# Recognition of a DUF1659 Protein by a Minibinder

The target is a DUF1659 domain-containing protein from Eubacteriales.

Target sequence: MTVAVAPLNSVLVVVYQAGLTALGAPIKRQKSLNYLRFDAAEQAVFDAAHALFNLSQSPVLDVLYRKTFELAEE

Starting binder: MKKLKKLKGELELPENYEELSEEEFEKKLEAGYEIIKSSPEGAISLLDMLEDENIVPAAVGVDSKGNVVVALPASSSVAKALKALFPEEEN

This is the structural model for those sequences.
């Protein structure tokens, strides 16, 4: 039995501060850019997140680079 | 034009949308625009992101293979960053 691996989706997720709770904790939200090239460099993903949000008044809290693969029996 | 109705899955087009022939897109390349090419599925998130960030593309179109093509000014740091994240143009 052999497993085949197929790339399915490559995603940039930006976690940003949308506001504060009544207790002063950050309210977090996410915005995603889907179907990136699978071989995009992590530096390029990080730089794009900050370039996109550079004009925003919402601080970037985290940058996630998520890849999903399909595994199937050959 | 007619091709854009095929993109309507959940894609929201910008107000300044215009249909461009392949020749017109090539002219935008020569005029110092970056061309960001995406599948229809990827285009939903791309255009939504640009709208949320108040980035107005110079043009949005569909190539002969059904890919969504977005033109941004080449001098834009956003355009340069996005170019690195999407597949390169091919013929």

All structures and outcomes here are computed predictions, unverified by measurement.

## Round 1

The binder receives Glu41→Trp/Leu46→Val/Ile55→Val. The original residues lie against the target's Tyr35, Leu33 and, lightly, Leu52, respectively. Incorporating these mutations is predicted to reduce affinity, so the starting design remains the running best. No reliable pose emerges, although the shorter valines may leave hydrophobic surface uncovered.

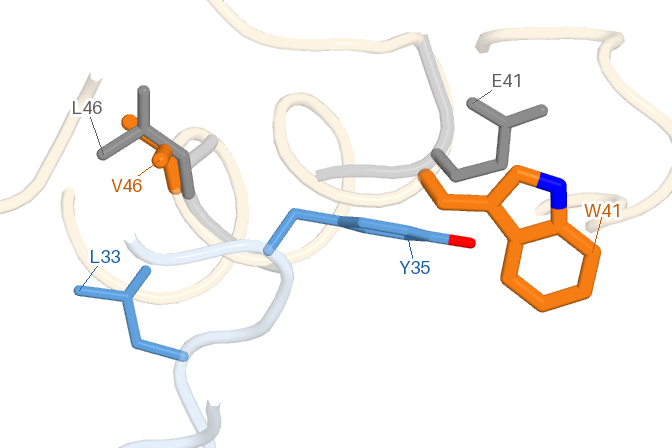
Glu41→Trp/Leu46→Val near the target's Leu33 and Tyr35, with old side chains gray, new ones orange and target residues blue. The close-ups each come from a single predicted structure, whose polar contacts are dashed; the description keeps to bonds found in a majority of the models.

## Round 2

In Met49→Ser/Ala81→Phe/Leu85→Ser, the methionine covers the target's Lys31, Ser32 and Leu52, the alanine meets its Ala48, and the leucine nestles among its Leu36, Ala44, Val45 and Ala48. The set likely makes the binder far looser and is dropped. The complex cannot be modelled confidently, but small polar serines plausibly replace two large hydrophobic anchors poorly.

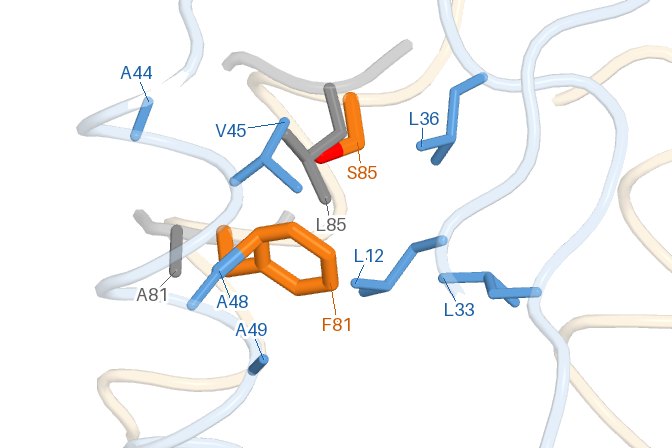
Leu85→Ser/Ala81→Phe with the target's Leu36, Ala44, Val45 and Ala48.

## Round 3

Next comes Lys6→Ile/Glu53→Leu/Ala81→Lys. The binder's Lys6 has no lasting target contact, its Glu53 grazes the target's Leu52, Phe53 and Ser56, and its Ala81 meets the target's Ala48. On this prediction, the mutations would make binding stronger, and they become the running best.

The new Leu53 rests on the target's Leu52 and Phe53, while Lys81 reaches its Asp47 as well as Ala48. Taking a charge off a hydrophobic patch and placing a lysine near an acid may both help.

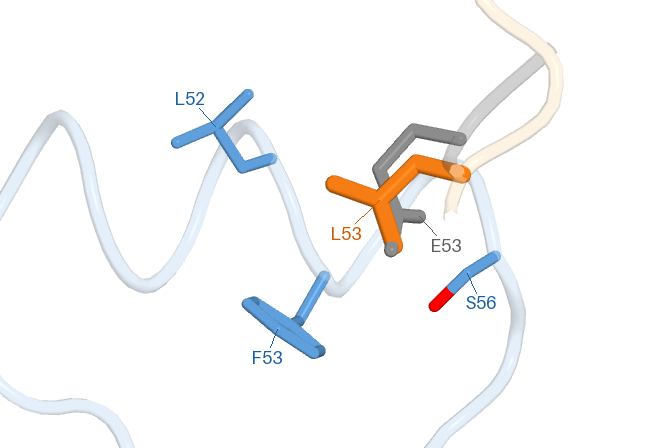
Glu53→Leu beside the target's Leu52, Phe53 and Ser56.

## Round 4

Of the residues replaced in Glu19→Gly/Ala31→Glu/Gly42→Ala, only Gly42, in the binder's second helix, brushes the target, at Asn34 and Tyr35. Applied to this binder, the mutations yield a tighter predicted binder and are carried forward. The contacts do not explain why: Ala42 touches just as lightly, and the binder's Glu88 loses a salt bridge to the target's Arg37. Alanine may stabilize the helix better than glycine.

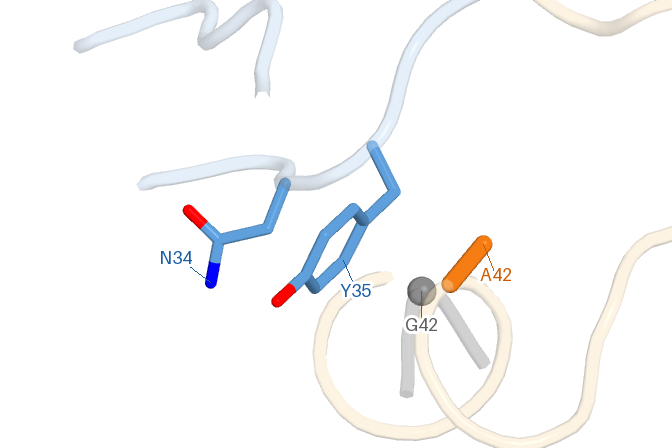
Gly42→Ala beside the target's Asn34 and Tyr35.

## Round 5

With Leu4→Phe/Ser38→Ala/Glu41→Lys/Ala74→Ile, the only steady contact involved is that of the binder's Glu41 with the target's Tyr35. Incorporating the set is expected to boost affinity, making it the running best.

The binder's Lys41 and Ala42 now both lie against the target's Tyr35, Ile74 skims its Leu55, and Ser45 gains a further hydrogen bond to its Asn34. Some contacts with the target's Leu33 and Leu52 lapse. A closer fit around its Asn34 and Tyr35 may outweigh them, though no single mutation can be credited.

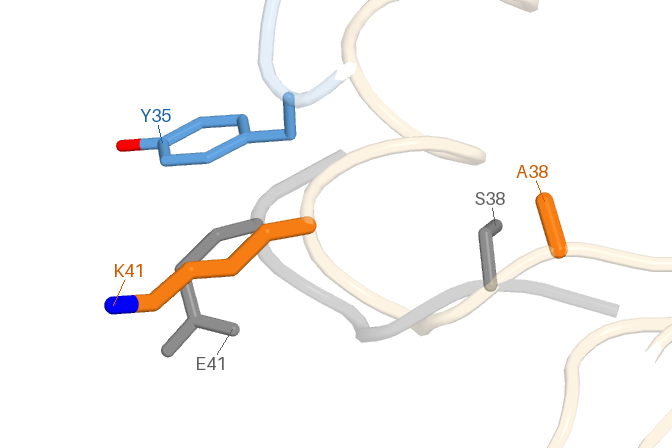
Glu41→Lys/Ser38→Ala with the target's Tyr35.

## Round 6

This round tests Ser45→Leu/Asp48→Phe/Val78→Ala/Ala84→Glu. The serine hydrogen-bonds to the target's Asn34, the aspartate pairs with its Lys31, the valine contacts its Ala51 and Leu55, and the alanine grazes its Arg37, Ala40 and Ala44. The changes likely make the binder much looser than the running best and are discarded. The pose is uncertain, but leucine and phenylalanine side chains cannot supply the lost polar interactions.

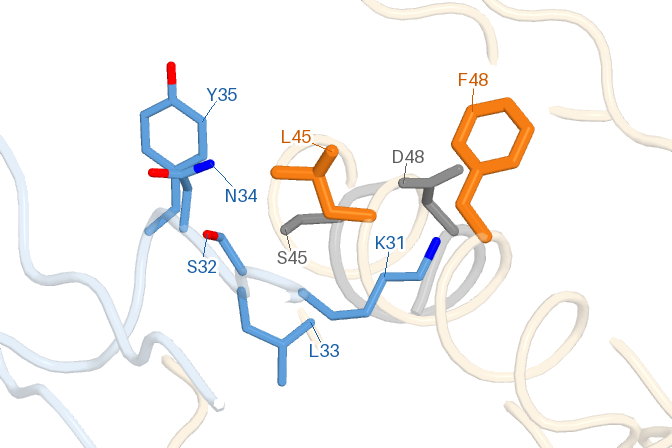
Ser45→Leu/Asp48→Phe facing the target's Lys31 through Tyr35.

## Round 7

In Lys41→Leu/Ala42→Ile/Ile55→Met/Leu85→Ile, the first two residues flank the target's Tyr35, the third meets its Leu55, and the last fills the hollow around its Leu36 and Val45. On this prediction, binding would be weaker, so the running best stands.

The replacements keep their partners, and Ile85 also reaches the target's Ala40, but the binder's Ser45 loses a hydrogen bond to the target's Asn34. Isoleucine, branched close to the backbone, may suit the hollow less well than leucine.

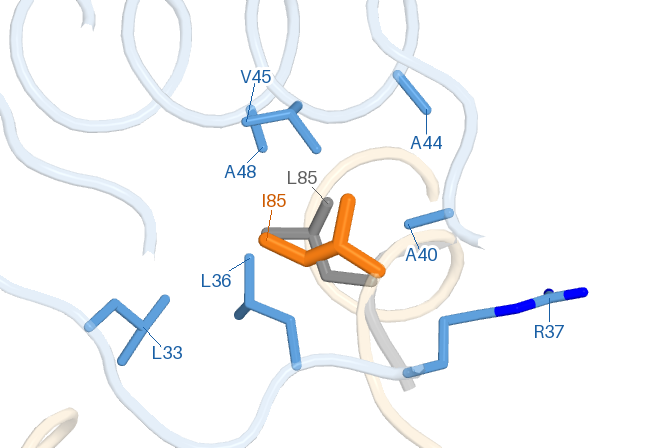
Leu85→Ile among the target's Leu36, Ala40, Ala44, Val45 and Ala48.

## Round 8

Leu7→Pro/Glu34→Gln/Pro57→Val alters binder residues with no persistent target contact. It yields a binder predicted to be roughly equivalent to the running best and is not kept. The new residues also stay clear of the target, which probably explains the indifference, although the binder's Leu85 slips from the target's Ala44.

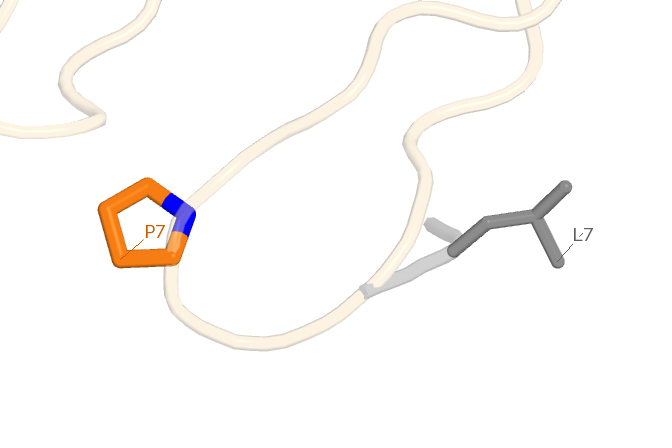
Leu7→Pro, with the old binder laid onto the new pose and no target residue near enough to draw.

## Round 9

The mutations are Lys41→Ile/Asp52→His/Ile55→Val/Glu88→Pro. The outgoing residues respectively contact the target's Tyr35, form a salt bridge with its Lys31, rest on its Leu55 and graze its Arg37. Incorporating them is not expected to alter affinity appreciably, and the running best is retained.

His52 trades the salt bridge for a hydrogen bond to the target's Tyr16 and contact with its Phe53, possibly an even exchange. The binder's Ser45 again loses a hydrogen bond to the target's Asn34, so that loss need not be costly.

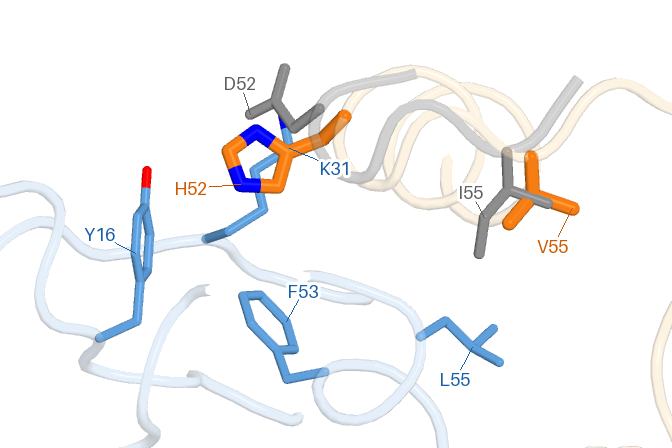
Asp52→His/Ile55→Val with the target's Tyr16, Lys31, Phe53 and Leu55.

## Round 10

In Ala42→His/Met49→Leu/Asp52→Tyr, the alanine adjoins the target's Tyr35, the methionine spans its Lys31, Ser32, Leu33 and Phe53, and the aspartate pairs with its Lys31. The combination likely gives a far looser binder and is set aside.

His42 hydrogen-bonds to the target's Tyr35 backbone, and Tyr52 to its Tyr16 and Ser58. However, the salt bridge disappears, and Leu49 misses the target's Ser32 and Leu33. The new bonds may not compensate for losing methionine's flexible reach.

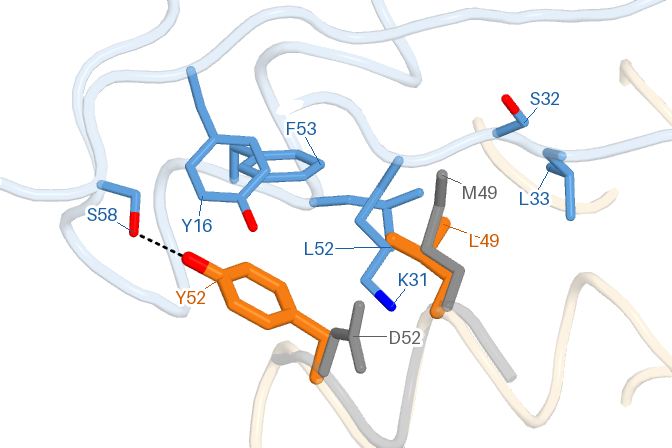
Met49→Leu/Asp52→Tyr with the target's Tyr16, Lys31, Ser32, Leu33, Phe53 and Ser58.

## Round 11

Leu46→Lys/Leu50→Ala/Phe86→Tyr replaces a leucine resting on the target's Leu33, another skimming its Leu52, and a phenylalanine lightly touching its Leu33 and Arg37. On this prediction, binding would be much weaker, and the set is dropped. No dependable pose is found. Adding charge and a hydroxyl beside the target's Leu33 may disrupt hydrophobic burial.

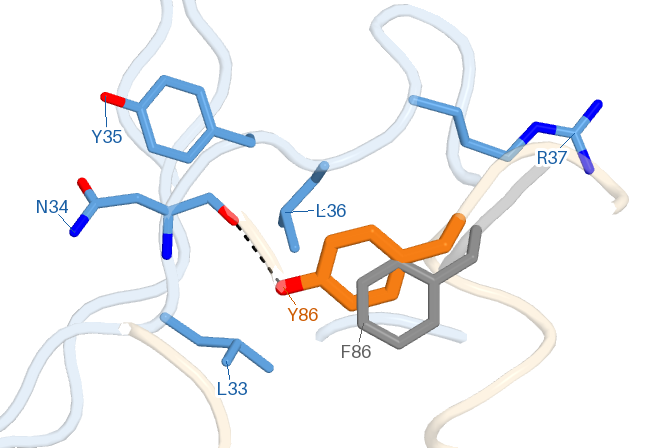
Phe86→Tyr near the target's Leu33, Leu36 and Arg37.

## Round 12

In Lys41→Tyr/Leu50→Val/Leu85→Ile, the original residues meet the target's Tyr35, the edge of its Leu52, and its hollow around Leu36, respectively. These mutations yield a far looser predicted binder and are not adopted.

Tyr41 and Ile85 keep their partners, while Val50 withdraws from the target. Such modest changes hardly explain so large a drop. Two helical leucines have become β-branched residues, which may unsettle the binder's own fold.

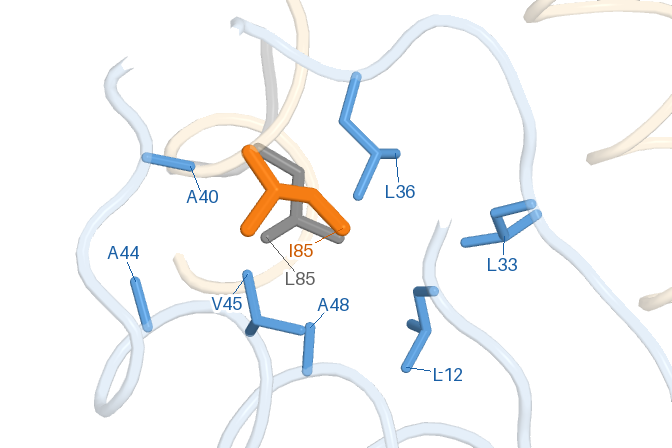
Leu85→Ile with the target's Leu33, Leu36, Ala40, Ala44, Val45 and Ala48.

## Round 13

The binder takes Ser45→Gln/Met49→Tyr/Ile74→Val/Pro87→Leu. The serine bonds to the target's Asn34, the methionine spans its Lys31 to Leu33 and Phe53, the isoleucine brushes its Leu55, and the proline lies against its Arg37. Incorporating these changes is predicted to reduce affinity sharply, leaving the running best in place.

Gln45 still bonds to the target's Asn34, but no longer to its backbone, and Tyr49 adds contact with its Leu52. Val74 and Leu87 disengage, and the binder's Leu46 leaves the target's Leu33. The bulkier central residues may wedge the surfaces apart.

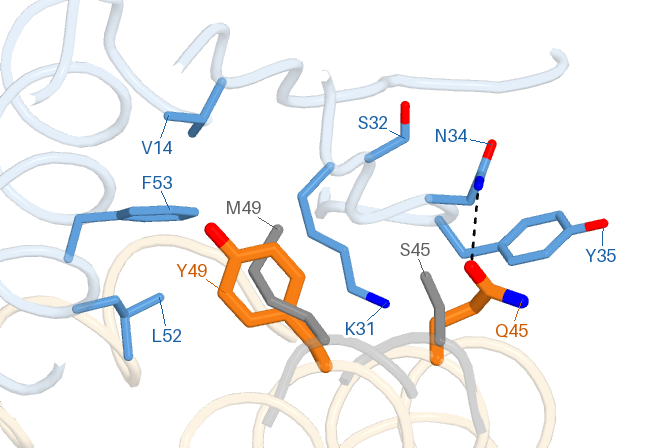
Met49→Tyr/Ser45→Gln with the target's Lys31, Ser32, Asn34, Tyr35, Leu52 and Phe53.

## Round 14

In Asp48→Asn/Lys81→Glu/Leu82→Phe/Leu85→Ile, the aspartate pairs with the target's Lys31 and the lysine adjoins its Asp47. Leu82 grazes the target's Leu33 and Leu52, and Leu85 occupies its hollow. The set likely makes the binder looser than the running best and is discarded.

Phe82 settles on the target's Leu52 and Ile85 stays in the hollow, but Asn48 loses the salt bridge and Glu81 approaches the target's like-charged Asp47. Poorer charge complementarity probably contributes.

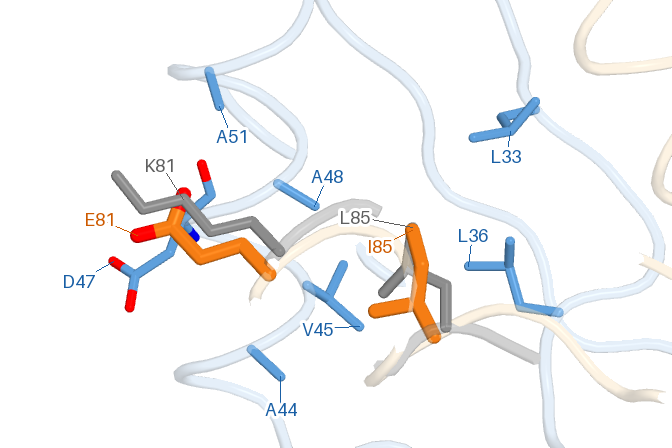
Leu85→Ile/Lys81→Glu with the target's Leu36, Ala44, Val45, Asp47 and Ala48.

## Round 15

Ser45→Gly/Leu53→Arg/Leu85→Tyr changes the binder residues that engage, respectively, the target's Asn34, its Leu52, Phe53 and Ser56, and its hollow. On this prediction, binding would be far weaker, so none is kept. Placement is unreliable, but glycine has no hydroxyl, arginine returns charge to a hydrophobic patch, and tyrosine may overfill the hollow.

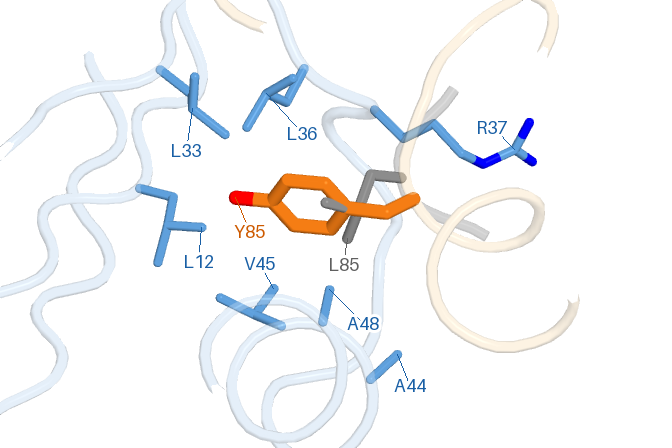
Leu85→Tyr with the target's Leu33, Leu36, Ala44, Val45 and Ala48.

## Round 16

In Lys41→Met/Ser45→Trp/Met49→Asp/Val78→Asn, the outgoing residues contact the target's Tyr35, its Asn34, its Lys31 to Leu33 with Phe53, and its Ala51 with Leu55, respectively. The mutations yield a much looser predicted binder and are not carried forward. No convincing pose results. Tryptophan probably crowds the serine's site, while aspartate and asparagine suit hydrophobic neighbors poorly.

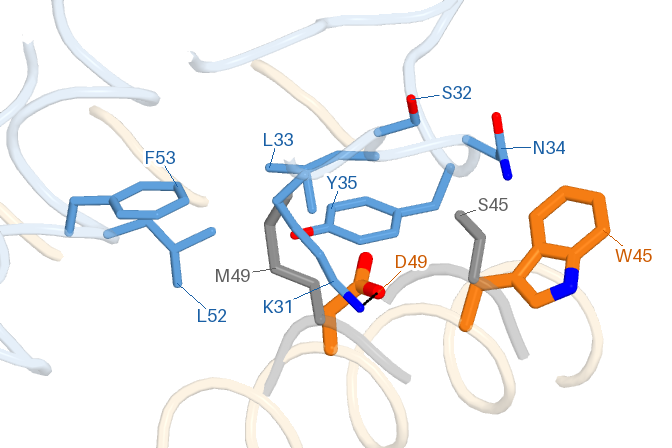
Met49→Asp/Ser45→Trp with the target's Lys31 through Tyr35, Leu52 and Phe53.

## The resulting binder

The overall best combines the mutations of rounds 3, 4 and 5. It has a confidently modelled interface and is predicted to bind far better than the starting design.

Final binder: MKKFKILKGELELPENYEGLSEEEFEKKLEEGYEIIKASPKAAISLLDMLEDLNIVPAAVGVDSKGNVVVALPISSSVAKKLKALFPEEEN

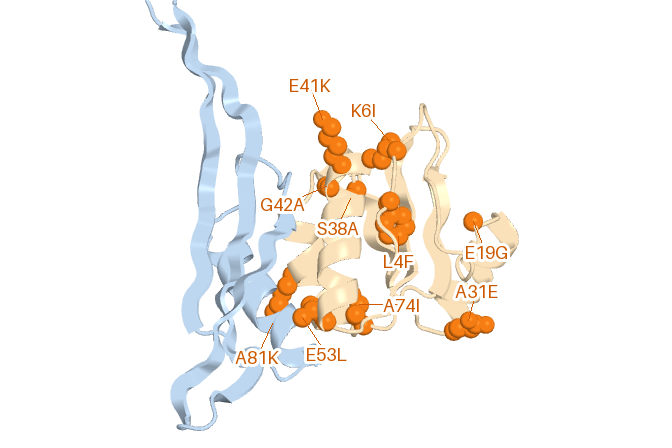
The final complex, with the target pale blue, the binder pale orange and side chains that differ from the start as orange spheres.

## What this target wants

The predictions favor hydrophobic contacts from the binder's second and third helices, though every mutation was tested in combination. Leu85 fills the target's hollow of Leu36, Ala44, Val45 and Ala48, with a backbone hydrogen bond to its Arg37. The binder's flexible Met49 spans the target's Lys31 to Leu33 and Phe53. Binder residues Leu46, Leu53 and Val78 cover, respectively, the target's Leu33, its Leu52 and Phe53, and its Ala51 and Leu55.

The favored polar residues on the binder are a small Ser45 bonding to the target's Asn34, Asp48 and Asp52 pairing with its Lys31, and Lys81 near its Asp47. Histidine appears tolerable at binder position 52. Beside the target's Tyr35, binder position 41 accommodates long or hydrophobic side chains, and alanine suits position 42.

The predictions disfavor bulk at binder position 45, polar replacements for the hydrophobic anchors, and an acid facing the target's Asp47. Every design replacing the binder's Ser45, Met49 or Leu85 is predicted to bind more weakly, even when the substitution is as conservative as leucine to isoleucine.